Mutating a nanobody against a RelE/ParE family toxin

The target was a type II toxin-antitoxin system RelE/ParE family toxin from Sporolactobacillus: MIISISPMAQVDLKEIKKYIESELENSEAAINTITKITKSIHRLSEFPDSGALLSSKASIQIDCRFLIVGSYFVFYRHERDHIYVLRVLYGRRDYMKILFGDSHNNS

The starting binder was a nanobody (VHH) of 117 residues: QVQLAESGGGLVQPGGSLRLSCSASGGSFNFNFMGWYRQAPGKQRELVASILSLVVEVTNYADSVKGRFTISRDNVEKRVYLEMNNLKPEDTAVYYCNAQENGREYWGQGTQVTVSS

The predicted pose of the binder on its target:
Amino acid sequence: MIISISPMAQVDLKEIKKYIESELENSEAAINTITKITKSIHRLSEFPDSGALLSSKASIQIDCRFLIVGSYFVFYRHERDHIYVLRVLYGRRDYMKILFGDSHNNS
Amino acid sequence: QVQLAESGGGLVQPGGSLRLSCSASGGSFNFNFMGWYRQAPGKQRELVASILSLVVEVTNYADSVKGRFTISRDNVEKRVYLEMNNLKPEDTAVYYCNAQENGREYWGQGTQVTVSS
């Protein structure tokens, strides 16, 4: 399985690292958190369907799965020989709006 | 336009070591994700080691190689390395360098690693 990380998921990871470093003042925890998330993504190359189906949770017709890594959700889809990592979001955010809503001013 | 080229493969005895190198040309070497994949005969290509290079570099490894393999990146020489120690027959495969930027994927041609007595 080939792993592809979307540009938005890359930005998500940068923001998670920055948040833990600056707001929680803990660079070691930031590195450990990013390491755990990327390790879980790495394992999808062997276990592409290990994440739960998002469609069963929210009646969505999009073939999307997610992993839970600590307090973070990794949203991905599996198509043929590829795993597409879509977003990495904090679990208390309104991820349904973030994933499928688009009504915001982009400021 | 970006081209990746692997080198450093070969035949080695069990317990031996090899260092693979992946050179990048035709681009700026600003990849956010770099990885080594391997493919043994009759098997699917699997991710062996990766570097996520954002604000800090984060490395990850397949469980089968953890503690034995080390991935690293040299931004000056525009190379990615895979140091392989304590090699085992099950490590026998073609090893491929992969790099990703802005949704584009780049692959090398592969280098053969054979671990046999």

Residues are numbered sequentially along each chain, without an antibody numbering scheme. The site comprised the target's N-terminal strand (I2 to I5) and helical surfaces around Q10 to K17 and I31 to H42. The binder's framework and CDR3 met the strand, CDR1 lay by I5 and Q10, and CDR2 covered the helices.

All structures were computer models, and all binding outcomes were predicted from them, not measured. Each design was built on and compared with the baseline, the best design up to that point. Mutations always refer to the binder.

Design 1. The mutations were N32F, V58Y and G103V. N32 had hydrogen-bonded to target Q10, V58 had rested on I34 and T35, and G103 had grazed P7. Computed binding went down. No reliable pose emerged, so the loss could not be traced to a contact.

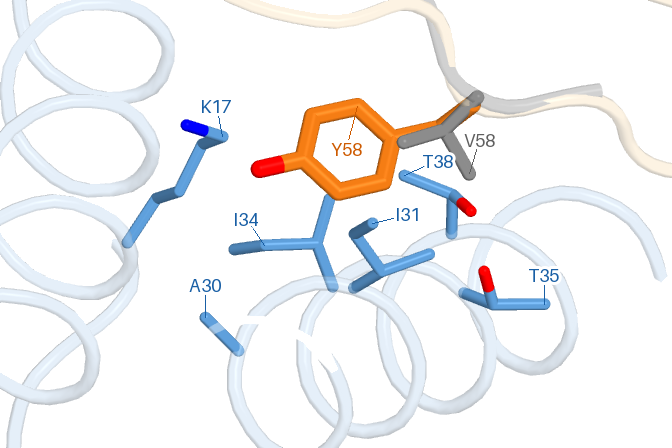
V58Y overlaid on the earlier pose near target I34, T35 and T38, with the old side chain gray, the new one orange and target residues blue. The close-ups each come from a single predicted structure, whose polar contacts are dashed; only those that persist from model to model count as bonds in the text.

Design 2. L54K replaced a leucine lying against target Q10, L13 and K14. It came with G103E and with T59V, at a position without steady contact. Predicted affinity decreased, and the pose was uncertain. A lysine beside target K14 may have been repelled.

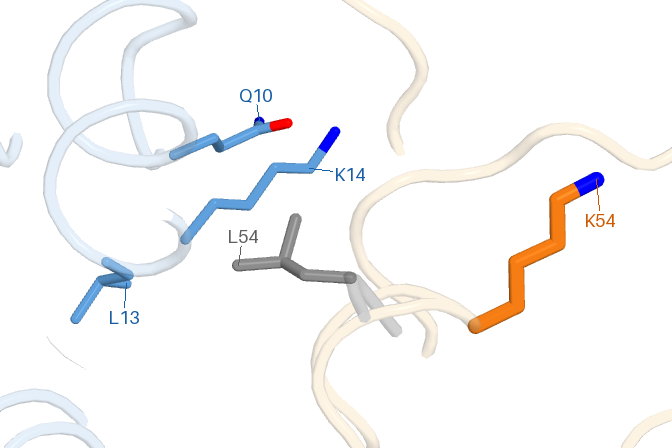
L54K overlaid on the earlier pose, with target Q10, L13 and K14.

Design 3. V58Y and G103V, by target I34/T35 and P7 respectively, were combined with N32 left intact. The pair was predicted to weaken binding, again without a dependable pose. N32F was thus unnecessary for a loss, but either remaining mutation could have been responsible.

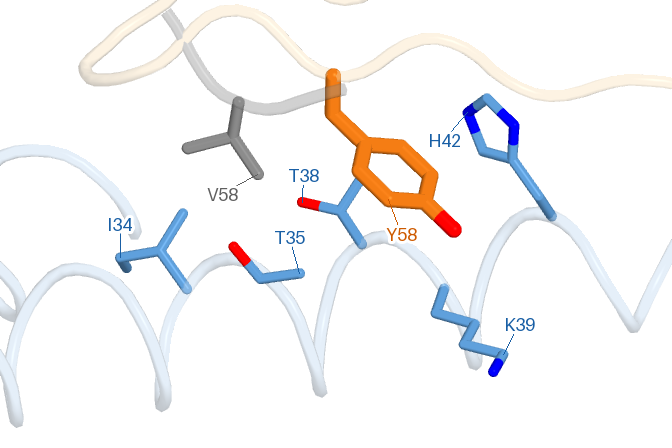
V58Y with target I34, T35, T38, K39 and H42.

Design 4. L52T and V58S altered residues resting on target T38 and on I34 and T35, while N102Q lengthened one that skimmed P7. The set was predicted to be deleterious. The complex could not be modeled with confidence, but smaller, polar side chains plausibly buried less of the helix.

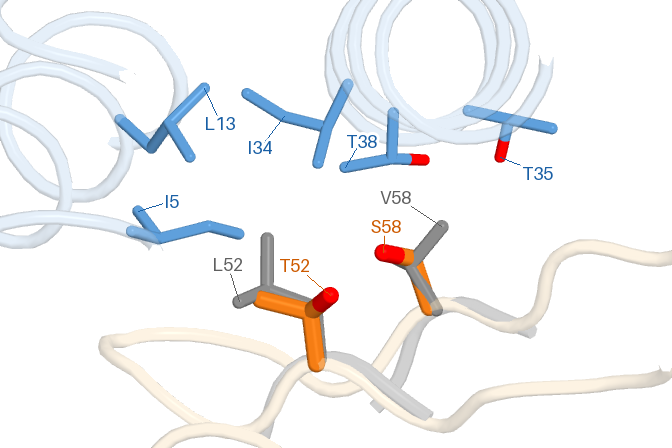
L52T and V58S overlaid on the earlier pose near target I34, T35 and T38.

Design 5. L52K put a charge where leucine had touched target T38, and T59I changed a residue with no lasting contact. Computed binding went down, with no convincing pose. Burying a lysine on this largely nonpolar patch may have been costly.

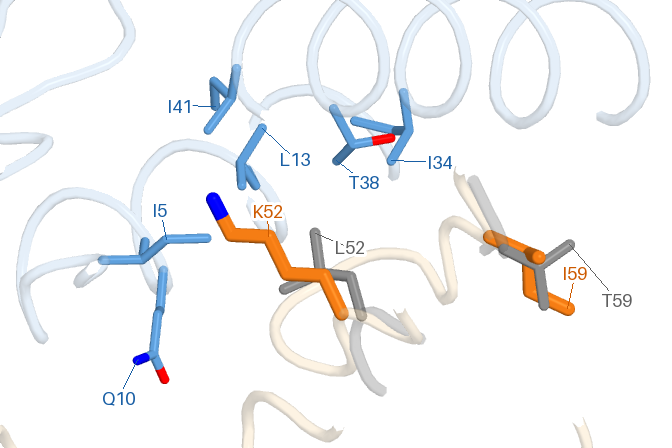
L52K and T59I overlaid on the earlier pose near target I5, T38 and I41.

Design 6. S50R enlarged a serine that brushed target H42, L52V shortened the leucine on T38, and T59I was repeated. Predicted affinity decreased. The pose was unresolved, leaving crowding by arginine and lost packing at position 52 as possibilities.

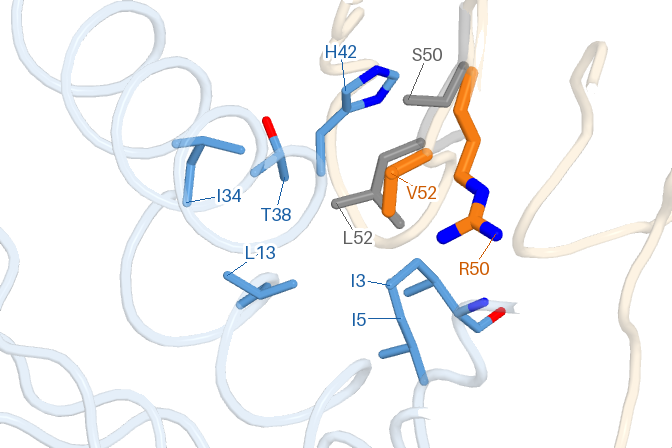
L52V and S50R overlaid on the earlier pose near target T38 and H42.

Design 7. N32Q, F33L and S50E changed the binder's contacts with target Q10, I5 and, marginally, H42. Together they were predicted to weaken binding. No trustworthy pose was available to show why.

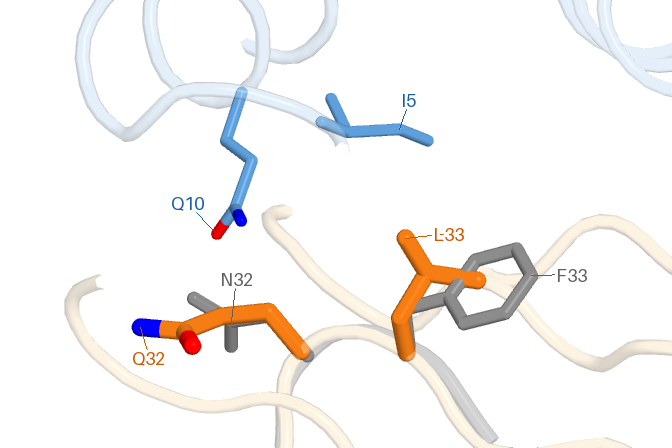
N32Q and F33L overlaid on the earlier pose, with target I5 and Q10.

Design 8. N32K and F33S replaced the hydrogen-bond partner of target Q10 and the ring on I5. The pair was predicted to be neutral, and the starting design remained the baseline. K32 only grazed Q10, and S33 had no steady contact. The binder adopted a different pose, so this said little about the worth of the original contacts.

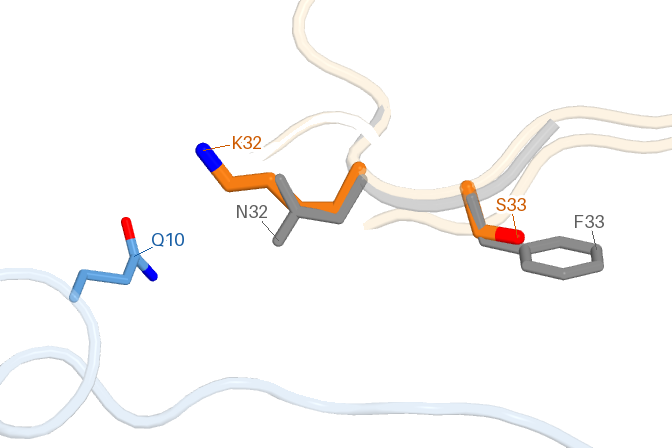
N32K and F33S by target Q10, with the old binder overlaid on the new pose.

Design 9. F33Y added a hydroxyl to the ring on target I5, and V58Y enlarged the valine on I34 and T35. Computed binding went up sharply, and this became the baseline. Y33 reached target I3 as well as I5, while Y58 lay on I34 and T38. Binder N60 and Q100 gained hydrogen bonds to the T38 backbone and S4, although N32, L52 and L54 lost some packing. Broader aromatic coverage probably helped, but neither mutation was tested alone. Tyrosine was evidently acceptable at 58, casting suspicion on G103V in designs 1 and 3.

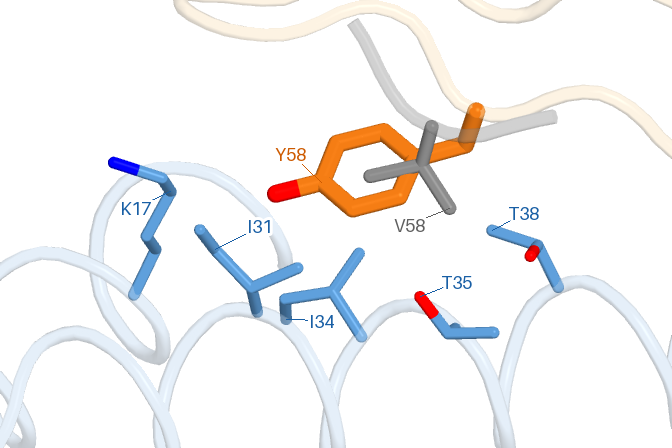
V58Y with target I31, I34, T35 and T38.

Design 10. N32F, V56E and N102D replaced residues that bonded to target Q10, leaned on K17 and grazed P7, respectively. Predicted affinity was essentially unchanged, and the baseline stood. F32 covered I5 and Q10, and D102 still only skimmed P7. E56 touched I31 and formed a salt bridge with K17, but also approached the like-charged E21. That repulsion and the loss of hydrogen bonds from binder positions 32 and 100 may have offset the gains.

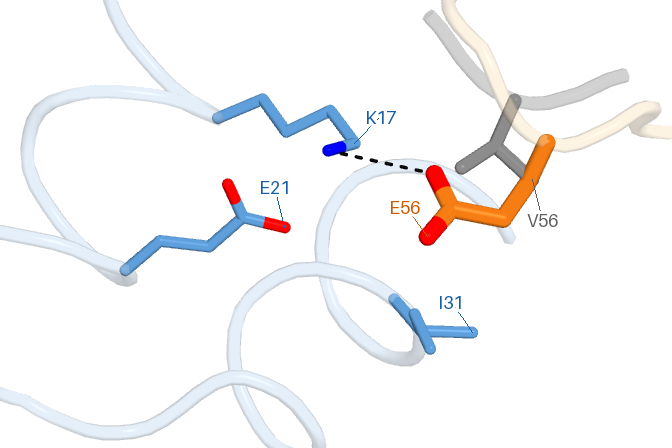
V56E with target K17, E21 and I31.

Design 11. N32F was paired with L52F. N32 had bonded to target Q10, and L52 now barely reached L13 and T38. The pair was predicted to strengthen binding and was carried forward. F32 packed against I5, Q10 and L13, and F52 against I5, T38 and I41. Binder E101 and the N102 backbone now hydrogen-bonded to Q10, while Y33 left I3 and V56 left K17. The rings appeared to fill nonpolar space between strand and helices, with CDR3 taking over the polar role of N32.

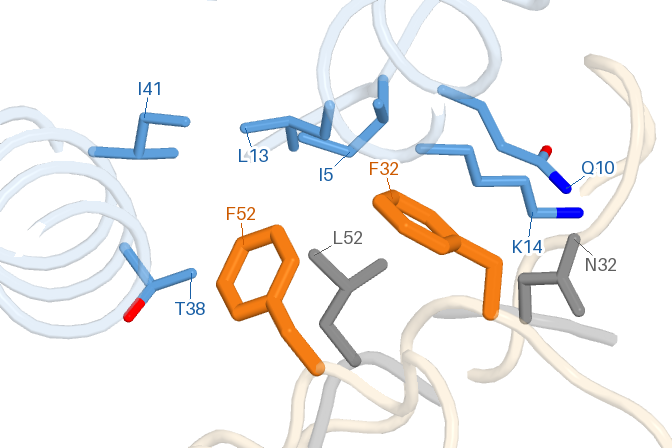
N32F and L52F with target I5, Q10, L13, T38 and I41.

Design 12. F32P removed the ring on target I5, Q10 and L13. N102G and E105Q changed residues bonded to Q10 and S4, the former through its backbone. Predicted affinity decreased steeply, and no credible pose remained. Proline could have sacrificed packing and distorted CDR1, while glycine may have loosened CDR3.

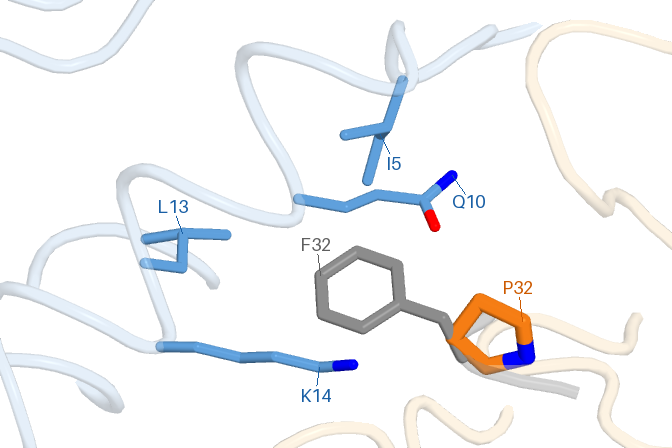
F32P with target I5, Q10, L13 and K14.

Design 13. Y58I replaced a ring that by now spanned target I31, I34, T35 and T38. N102D and G103V changed the residue bonded to Q10 and the glycine skimming I5 and P7. The set was predicted to be strongly deleterious. I58 retained only I34 and T35, and binder F52 and L54 also lost contacts. D102 kept the backbone bond, and V103 packed on P7. Reduced helix coverage was a likely cause, though valine may also have strained CDR3.

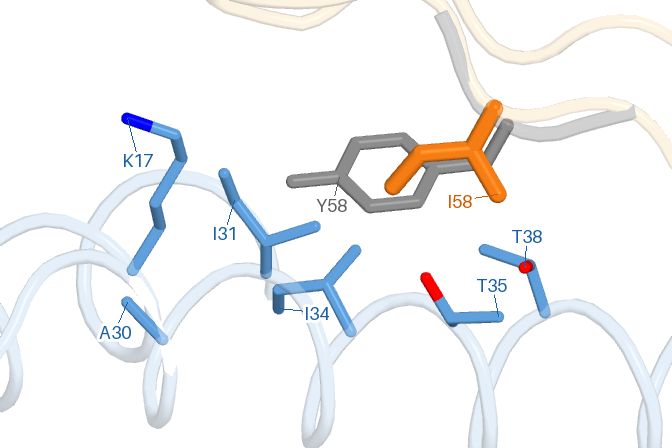
Y58I with target I31, I34, T35 and T38.

Design 14. F32N and Y58V reverted the rings on target I5, Q10 and L13 and on the I31 to T38 surface. E105Q altered the partner of S4. Computed binding went down substantially. N32 recovered its bond to Q10, but binder E101 lost its own, and V58 touched only T35. Since Q105 still bonded to S4, the missing rings were the more likely explanation.

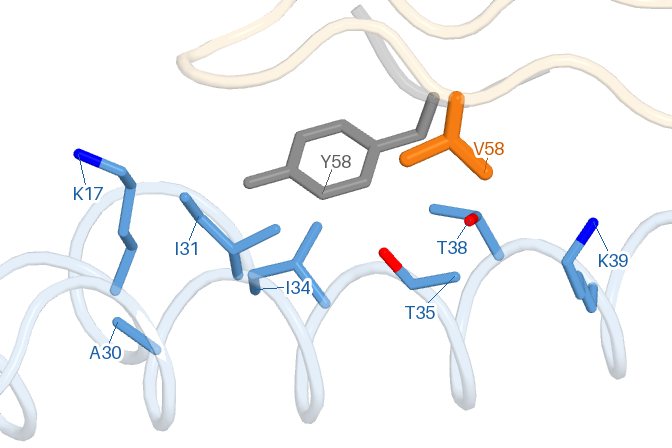
Y58V with target I31, I34, T35 and T38.

Design 15. V56E changed a valine that no longer had a steady contact, while N102D and E105Q changed the partners of target Q10 and S4. The combination was predicted to be beneficial and became the baseline. E56 formed a salt bridge with K17, despite nearby E21, and D102 and Q105 preserved the existing hydrogen bonds. Binder F32 extended to K14, while Y33 left I5. Unlike in design 10, glutamate displaced no packing contact at position 56, which may explain the difference, although no mutation was isolated.

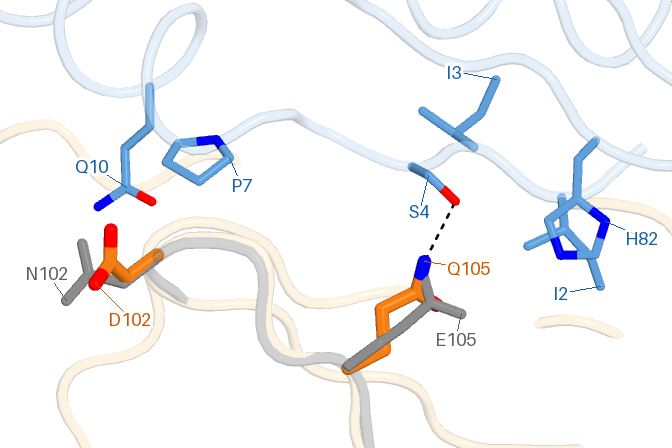
E105Q and N102D with target S4, P7 and Q10.

Design 16. Y58R exchanged the ring covering target I31 to T38 for a long, charged chain, and D102N reverted the residue bonded to Q10. The pair was predicted to weaken binding greatly. R58 hydrogen-bonded to T35 and packed there alone, N102 kept the backbone bond, and binder E56 lost its salt bridge. A new hydrogen bond apparently could not replace broad packing.

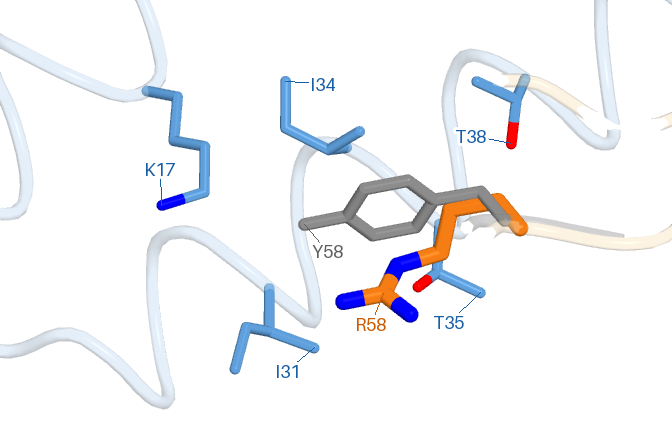
Y58R with target K17, I31, I34, T35 and T38.

Design 17. F32L shrank the residue on target I5, Q10, L13 and K14, while E101R and D102N changed the CDR3 partners of Q10. Predicted affinity decreased markedly. The pose shifted, L32 barely met Q10, and neither R101 nor N102 held a steady contact. Losing packing and hydrogen bonds together probably unseated this side of the interface.

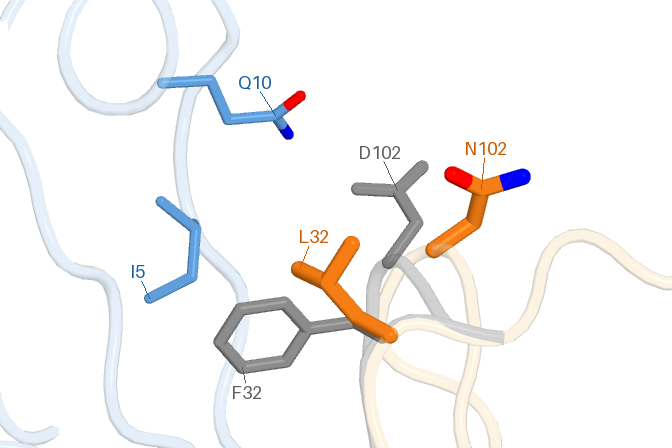
F32L and D102N by target I5 and Q10, with the old binder overlaid on the new pose.

Design 15 was the best overall, with a confidently modeled interface and far higher predicted affinity than the start. It carried N32F, F33Y, L52F, V56E, V58Y, N102D and E105Q: QVQLAESGGGLVQPGGSLRLSCSASGGSFNFFYMGWYRQAPGKQRELVASIFSLVEEYTNYADSVKGRFTISRDNVEKRVYLEMNNLKPEDTAVYYCNAQEDGRQYWGQGTQVTVSS

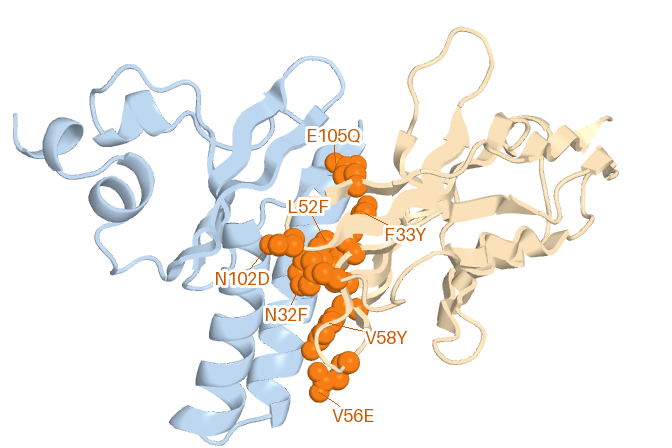
The final complex, with the target pale blue, the binder pale orange and side chains that differ from the start as orange spheres.

Against this target, the predictions favored aromatic side chains at binder positions 32, 52 and 58. F32 covered target I5, Q10, L13 and K14, F52 covered I5, T38 and I41, and Y58 covered I31, I34, T35 and T38. Nonpolar L54 added packing on L13, K14 and K17. Y33 arrived with a large predicted gain but ended without steady contact, so its role was uncertain.

Around this core, the models favored an acid at 56 facing target K17, and hydrogen bonds from E101 and the position 102 backbone to Q10 and from Q105 to S4. Binder Y37, R45, Q100 and W107 held the target strand, S50 and N60 bonded to H42 and T38, and D63 paired with R43.

The predictions argued against shrinking the rings at 32 and 58 once they were in place, placing positive charge at 50, 52, 54, 58 or 101, and replacing G103. Each of these changes was tested only alongside others, so the evidence for any one position remained indirect.